Editing a nanobody against a TfoX N-terminal domain-containing protein

The starting design is a nanobody (VHH) that sits across the helical face of a TfoX N-terminal domain-containing protein from Planctomycetaceae. All structures and outcomes here are computed predictions, and none comes from an assay.

Target sequence: MPYSQSLAGRTRDLLAGRRDIEEKRMFGGIVFLLNGNMLVGIWKDSIIARLGAEEAEAALQEPDVGPFDITGKPMKNWVLVGPDGVDTDEQLRSWIDRAERFVWTLPAK

Starting nanobody: QVQLQESGGGLVQAGGSLRLSCAASGSIDSSSSMGWYRQAPGKQREFVAISTPSGTSYAGSVKGRFTISRDNAKNTVYLQMNSLEPEDTAVYYCNVWQSRQDYWGQGTQVTVSA

Modelled complex:
């Protein structure tokens, strides 16, 4: 499945110069890792963001946010944010920052 | 460096209202998350509300009763608390997440009497 190269490029640019960020191809898309932990990814035209359970549940109230469900079960710590929810770089940066808040607390791998 | 100062806490009867304010000093990015957390005696600090460029979100226990708003020109975030219940009694903390750091205010006490 193709993923949005534009969204991947925007995300890469916002994370540019970060020595603790690694980019990998996974699941037919692109995933960015912070200290070895999955942070955000590009899934089709959308961002997946690892927010942790509490913040993910709350984020489902926001426009363009839905559960991330690639196995038939929602992934508790993750949300899927559609293209309108990341239309501006300000919005995209905000989702990256929110994911980083959770992922930063995880042990490095 | 960001410094946060809460105000507006106090004692109120159940069913009443309070409005909390949090003024931020320093440089606040428009992409930053600003929000409110609370800590009741003997409990862990818990999420209450957050304001981001994408919108607002609330903890289930306060949804429909509390409203967060943000004035970027004044670097200030507000929490309007309506229909207060004794279970809302806590120290309320303003929070900014920016540049890989959590910034916290000193907290303001909210006490809701039966």

Residues are numbered sequentially along each chain, not by an antibody scheme. The binder's CDR1 and CDR2 meet the target helix carrying E90, S94 and R98, and CDR2 also reaches target A58, Q61 and E62. Binder framework residues Y37 and F47 lie against target E54, E55 and A58. In CDR3, binder W97 rests on target D97, E100 and R101, while binder R100 forms salt bridges with target D20 and E100, and binder D102 with target R101.

Every edit is to the binder. Each variant is made from, and compared with, the working design, meaning the best one so far.

1. S31->I in CDR1 with P53->A in CDR2 is predicted to be advantageous. Binder S31 rests on target R93, and the larger isoleucine reaches E90 as well. Alanine keeps the proline's contact with target E90 but gives up Q91 and S94. Nearby, binder S54 trades its hydrogen bond to target W95 for one to R98. Better packing on the carbon stems of charged side chains may help, though neither edit can be credited alone. Both enter the working design.

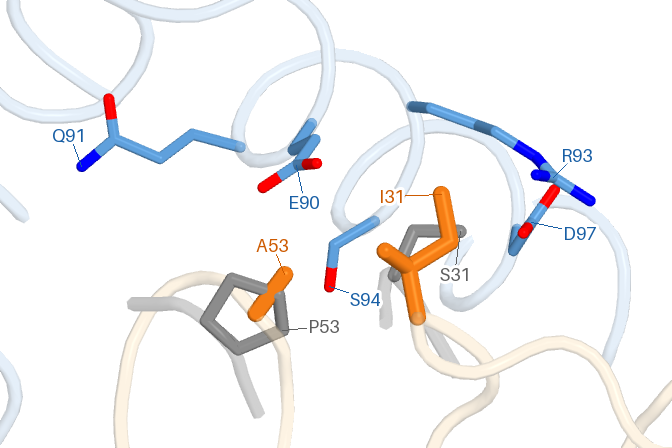
S31->I and P53->A near target E90, Q91, R93 and S94, with old side chains gray, new ones orange and target residues blue. Only one of the repeated predictions is pictured each time, with dashes for its possible hydrogen bonds; the text goes by what most predictions agree on, which may be fewer bonds.

2. S57->W in CDR2 with R100->H in CDR3 is expected to give a far weaker binder. Binder S57 fits against target A58, Q61 and E62 and hydrogen-bonds to E62, while binder R100 pairs with target D20 and E100. The variant has no reliable placement on the target. Tryptophan may be too bulky, and histidine is shorter than arginine and mostly uncharged, so either could be responsible.

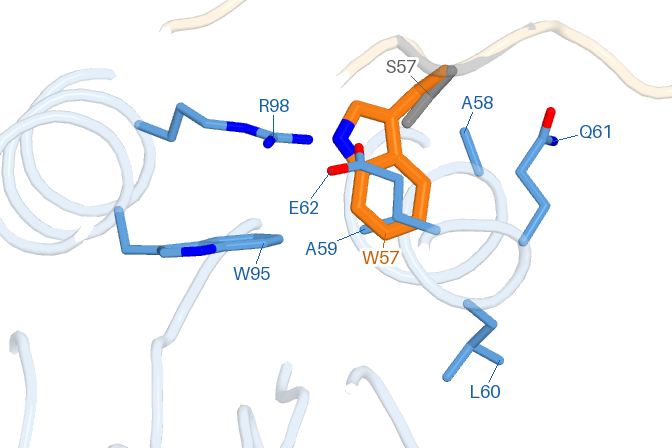
S57->W near target A58, Q61, E62 and R98, with the variant laid onto the earlier pose.

3. With Y58->W in CDR2, the nanobody is expected to be a stronger binder. The tyrosine's backbone hydrogen-bonds to target Q61, whereas the tryptophan only grazes target A58, so the contacts do not explain the gain. W58 joins the working design.

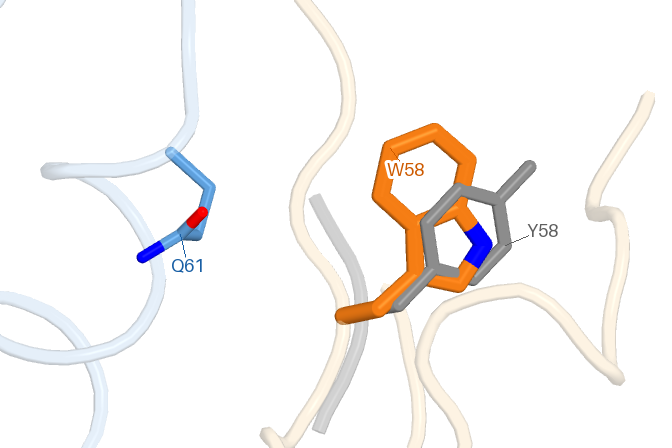
Y58->W beside target Q61.

4. The CDR2 pair S54->F and S57->P is predicted to be severely damaging. Binder S54 hydrogen-bonds to target S94 and R98, and binder S57 to target E62 and R98. The replacements offer only packing, phenylalanine on target E90, Q91 and S94, and proline on A58 and E62. Binder T52 also loses its bonds to target S94 and R98. Packing seems a poor substitute for this whole polar network, and the working design stays as it is.

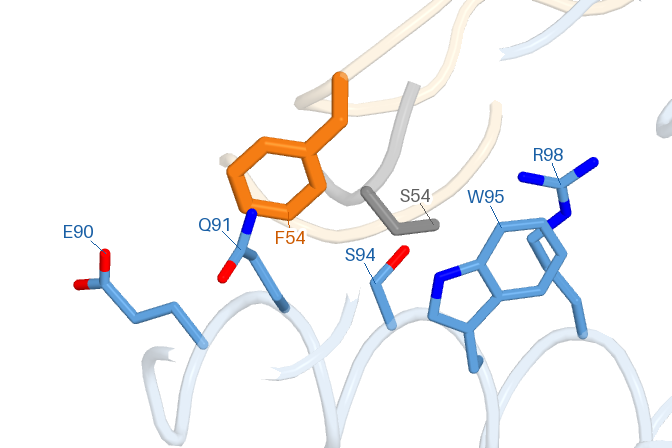
S54->F among target E90, Q91, S94, W95 and R98.

5. T52->E in CDR2, together with R100->H, is expected to make a much weaker binder. Binder T52 lies on target R98 and hydrogen-bonds to it and to S94. Glutamate could in principle pair with that arginine, but may be too long for the space, and histidine again removes the charge facing target D20 and E100. No dependable pose emerges, and the two effects cannot be separated.

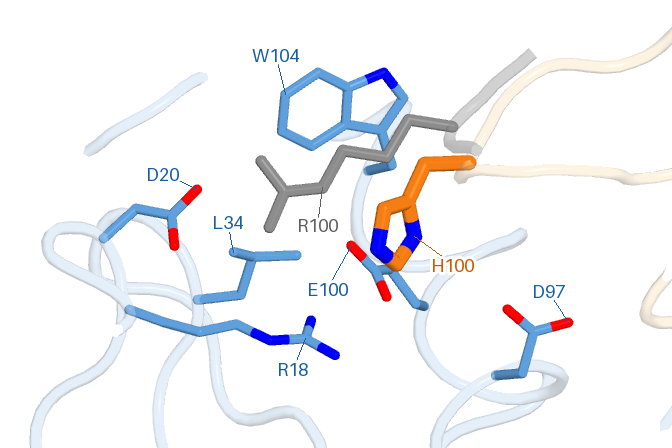
R100->H near target R18, D20, E100 and W104, with the variant laid onto the earlier pose.

6. T56->N in CDR2 is predicted to be tolerated, with essentially no change. Both residues just brush target E62, which suggests a position at the rim of the interface. Binder F47 adds contact with target E55 to no evident benefit, and the working design keeps T56.

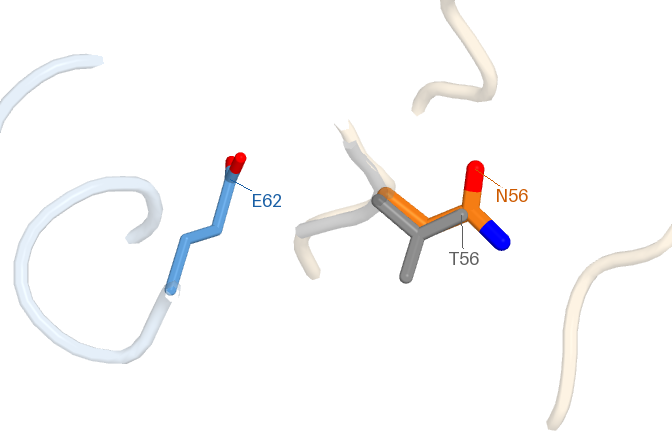
T56->N beside target E62.

7. For S33->L in CDR1, the prediction is heavy damage. The serine makes only faint contact with target D97 and R98, yet with leucine the nanobody finds no convincing pose. Light contact need not mean spare room: a branched hydrophobic side chain may crowd this charged surface or disturb the binder's own loop.

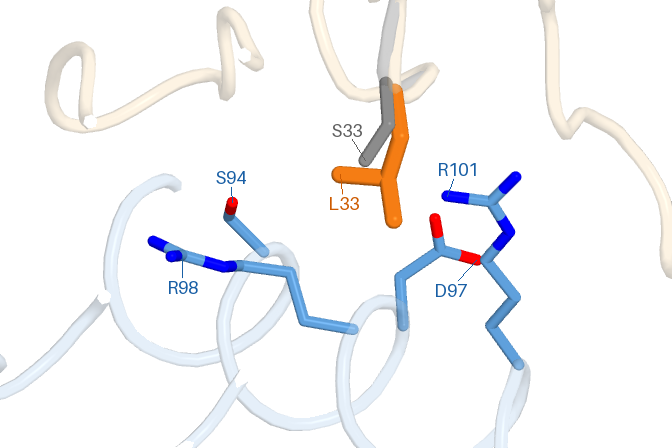
S33->L near target S94, D97, R98 and R101, with the variant laid onto the earlier pose.

8. A much weaker binder is expected from S54->G with R100->G. These edits remove the hydroxyl that bonds to target S94 and R98 and the long cation that reaches target D20, E100 and W104. Glycine can also loosen both loops. The modelled complex has no trustworthy arrangement.

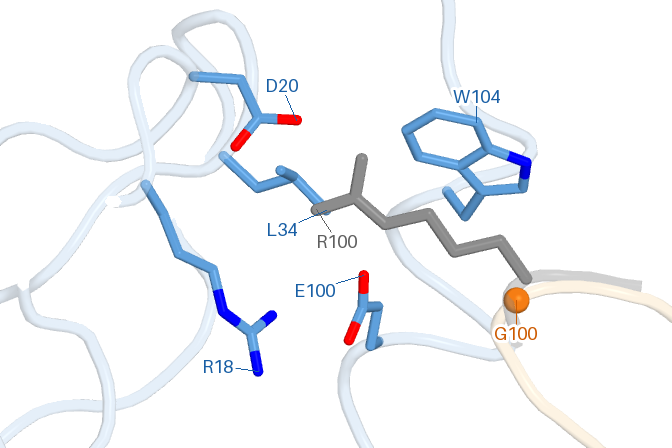
R100->G near target R18, D20, E100 and W104, with the variant laid onto the earlier pose.

9. I31->S with S54->G is predicted to be very damaging. Binder I31, which in the working design lies on target E90 and D97, gives way to a serine resting on R93. Glycine makes only glancing contact with target Q91 and S94, and binder T52 loses its bond to target R98. The hold on this helix appears to thin in both loops.

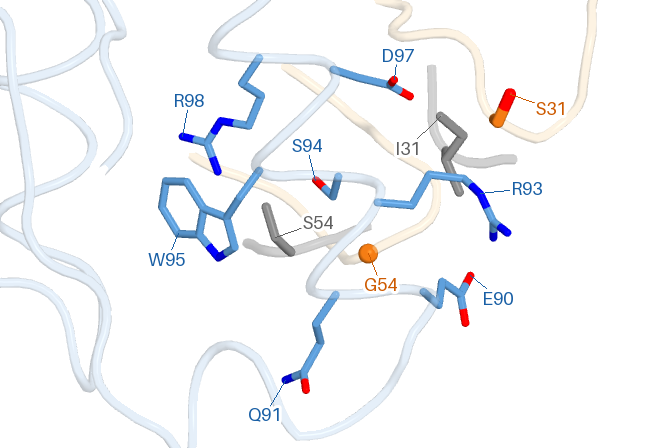
I31->S and S54->G along target E90, R93, S94, D97 and R98.

10. The variant with D29->E in CDR1 and R100->Q is expected to be a far weaker binder. Binder D29 scarcely meets target R93, and neither new residue holds a steady contact. The pose shifts, and binder T52 and S54 lose bonds to target R98 and S94, respectively. Neutral glutamine cannot replace arginine's salt bridges, which is the likelier cause, though the edits are not tested apart.

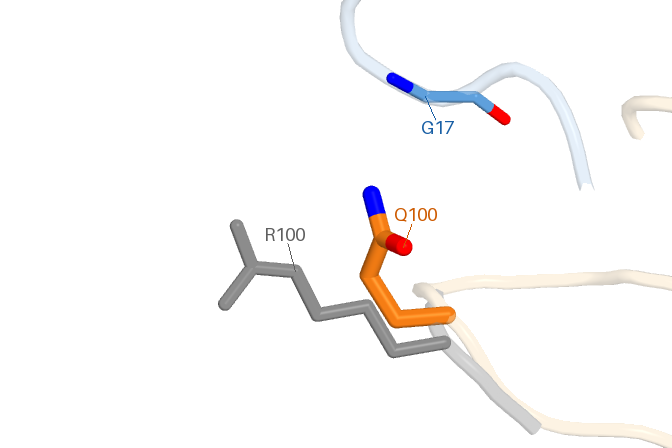
R100->Q near target G17, with the old binder laid onto the new pose.

11. On its own, S54->G is predicted to be severely damaging. Without the serine, which bonds to target S94 and R98 and rests on W95, the nanobody has no well-defined pose. Lost side-chain contact or a floppier CDR2 could explain this. The edit may be enough to account for variants 8 and 9, so those say little about their other edits.

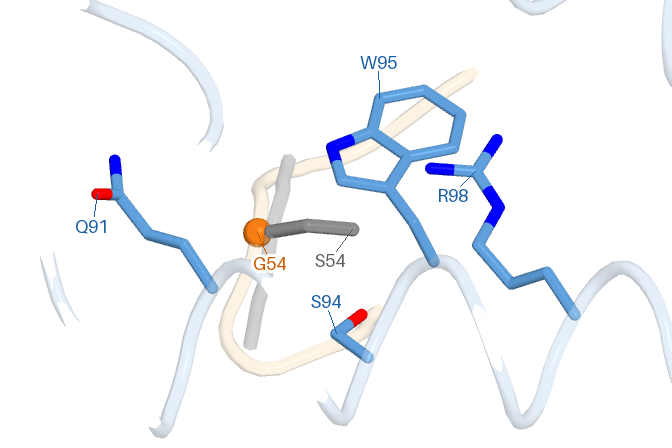
S54->G near target Q91, S94, W95 and R98.

12. S57->G is expected to leave a much weaker binder. The serine sits on target A58 and bridges E62 and R98 with hydrogen bonds. With glycine the nanobody adopts a different pose, in which this position skims target W104 and T105. The hydroxyl probably helps tie CDR2 to both parts of the site, which also fits the results with tryptophan and proline.

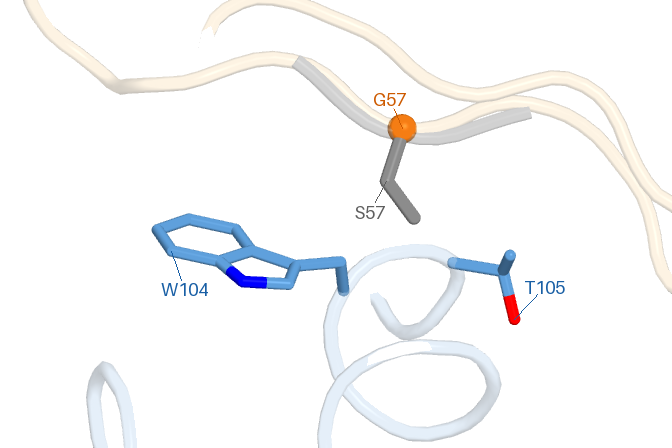
S57->G near target W104 and T105, with the old binder laid onto the new pose.

13. A53->S is predicted to be damaging, though less so than the glycine edits. The serine keeps alanine's contact with target E90 and adds a hydrogen bond to it, so the contacts alone do not explain the loss. The bond may fail to repay the cost of stripping water from both groups. The working design keeps A53.

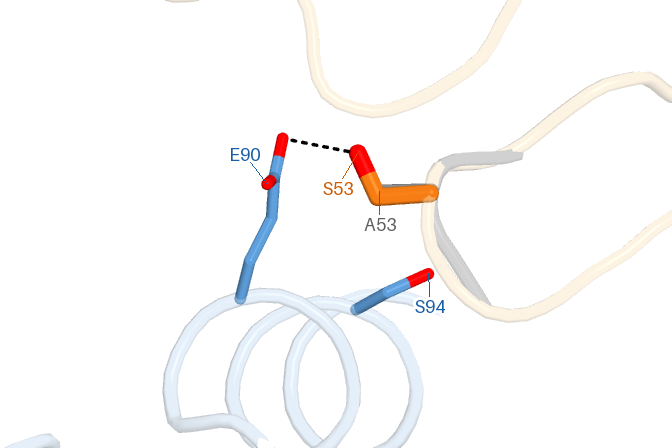
A53->S near target E90 and S94.

14. Combining S54->I and W58->F is expected to produce a far weaker binder. Isoleucine lies against target Q91, S94 and W95 without the serine's hydrogen bonds, and binder T52 loses its bonds to target S94 and R98. Phenylalanine restores the backbone bond to target Q61. Extra bulk at binder position 54 may displace the loop, but losing the tryptophan could also matter.

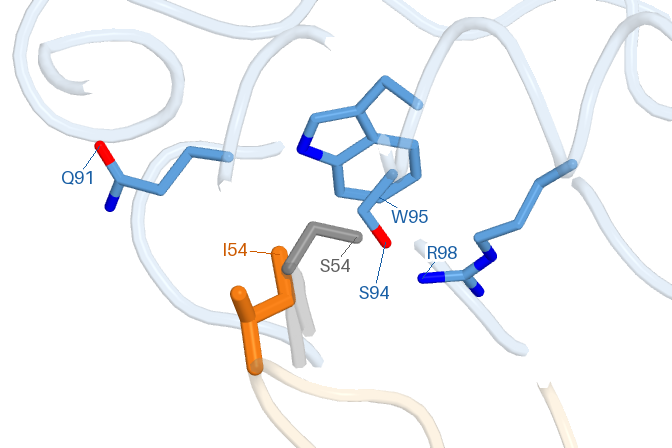
S54->I among target Q91, S94, W95 and R98.

15. S30->T in CDR1 with R100->G is predicted to do major damage. Binder S30 hardly reaches target E90, whereas glycine removes the arginine's salt bridges to target D20 and E100 and its packing on W104. No credible pose remains. The arginine is the more plausible cause, although it is again changed alongside another residue.

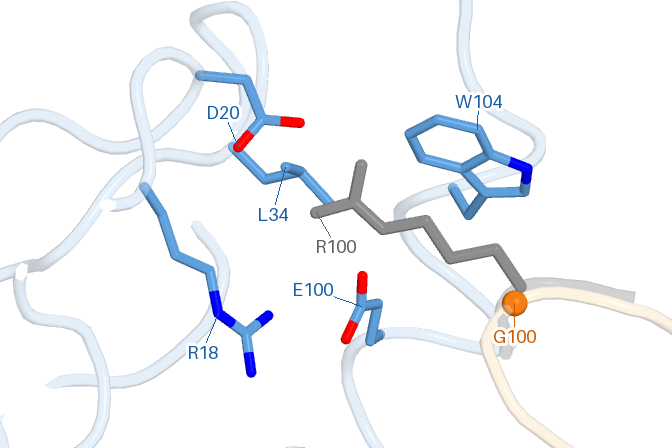
R100->G near target R18, D20, E100 and W104, with the variant laid onto the earlier pose.

16. I31->F with D102->L in CDR3 is predicted to be advantageous. Packing at binder position 31 moves from target E90 and D97 to R93 and D97. Leucine gives up the aspartate's salt bridge and only grazes target R101, which now lies against binder I50 and loses its bond to binder Y37. Binder F47 gains contact with target E55, while binder R100 lets go of target E100. Added packing may outweigh the lost polar contacts, and both edits enter the working design.

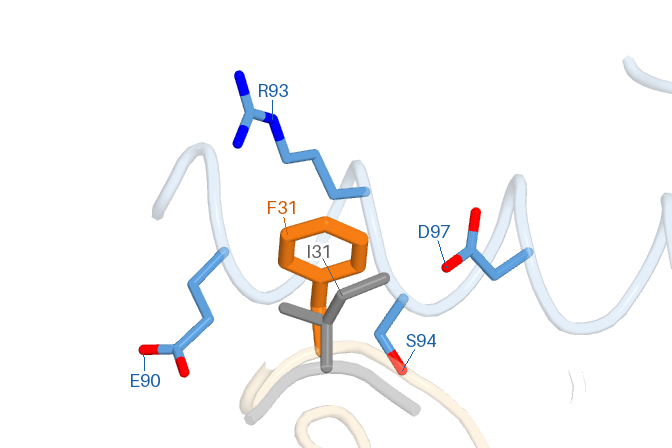
I31->F near target E90, R93, S94 and D97.

17. With L102->D, the nanobody is expected to be a weaker binder. The salt bridge to target R101 returns, as does the bond from binder Y37, but binder I50 no longer rests on R101. This isolates leucine as the preferred residue when F31 is present. An exposed salt bridge may be worth less than the packing that replaces it, and L102 stays.

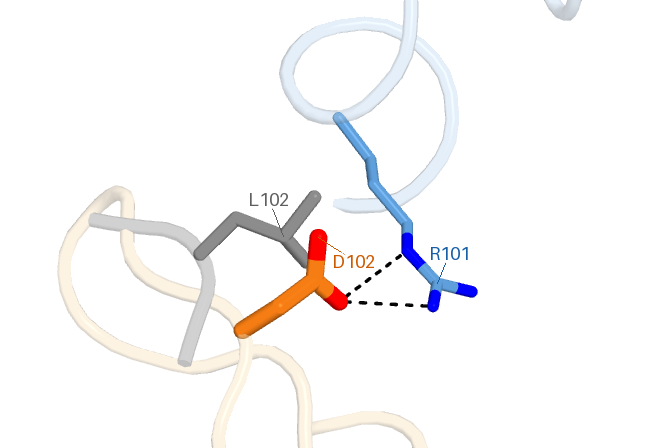
L102->D beside target R101.

18. S54->V with T56->H is predicted to be tolerated, leaving things about level. Valine rests on target E90 and Q91 in place of the serine's bonds, and histidine, like threonine, just brushes target E62. Binder T52 loses its bond to target R98, while binder S33 gains bonds to target D97, perhaps in compensation. The hydroxyl at binder position 54 is therefore dispensable in this setting, but neither edit is kept.

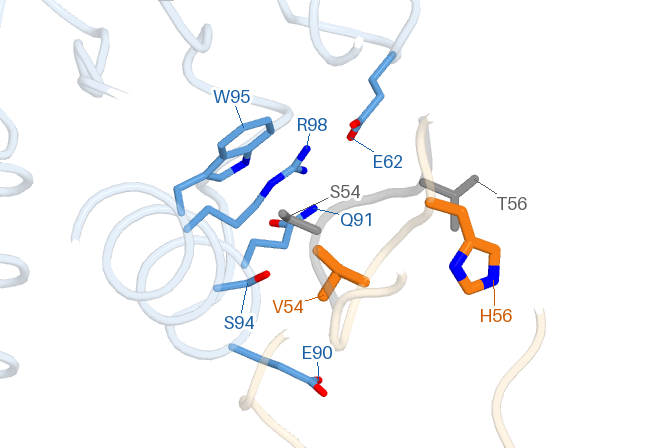
S54->V and T56->H near target E62, E90, Q91, S94 and R98.

The best design overall is variant 16, which differs from the start by S31->F, P53->A, Y58->W and D102->L. It is expected to be a far stronger binder than the starting nanobody, and its interface is modelled with confidence.

Final nanobody: QVQLQESGGGLVQAGGSLRLSCAASGSIDSFSSMGWYRQAPGKQREFVAISTASGTSWAGSVKGRFTISRDNAKNTVYLQMNSLEPEDTAVYYCNVWQSRQLYWGQGTQVTVSA

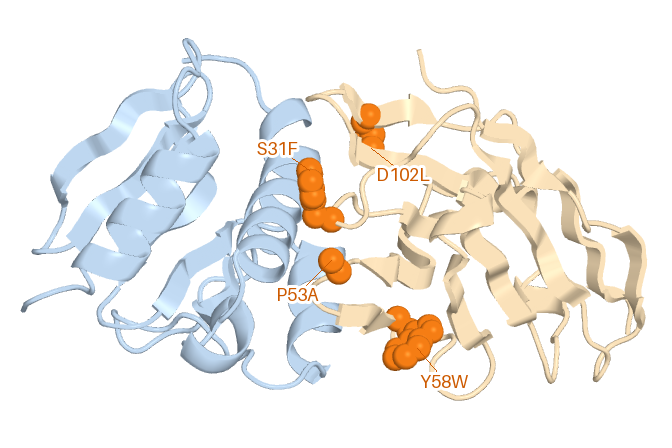
The whole final complex, with the target pale blue, the binder pale orange and side chains that differ from the start as orange spheres.

For this target, the predictions favor small polar CDR2 residues facing S94, R98 and E62, supplied by binder T52, S54 and S57. Avoid glycine at 54 or 57. Valine at 54 is tolerated alongside H56, but variants with larger residues at 52, 54 or 57 fare badly, always in combination with another edit. The predictions also favor keeping binder position 33 small and choosing alanine over serine at 53, while 56 accepts other polar residues.

Around that center, the favored design lays binder F31 on target R93 and D97, F47 on target E54, E55 and A58, and W97 on target D97, E100, R101 and W104. Tryptophan is preferred to tyrosine at binder position 58, for reasons the contacts do not show. Binder R100 is best kept, since every variant replacing it is predicted to be far weaker, although it is never changed alone and its salt bridges do not persist in the final model. Target R101 takes hydrogen bonds from binder S33 and N95 and packing from I50, and the predictions favor leucine over a salt-bridging aspartate at nearby binder position 102.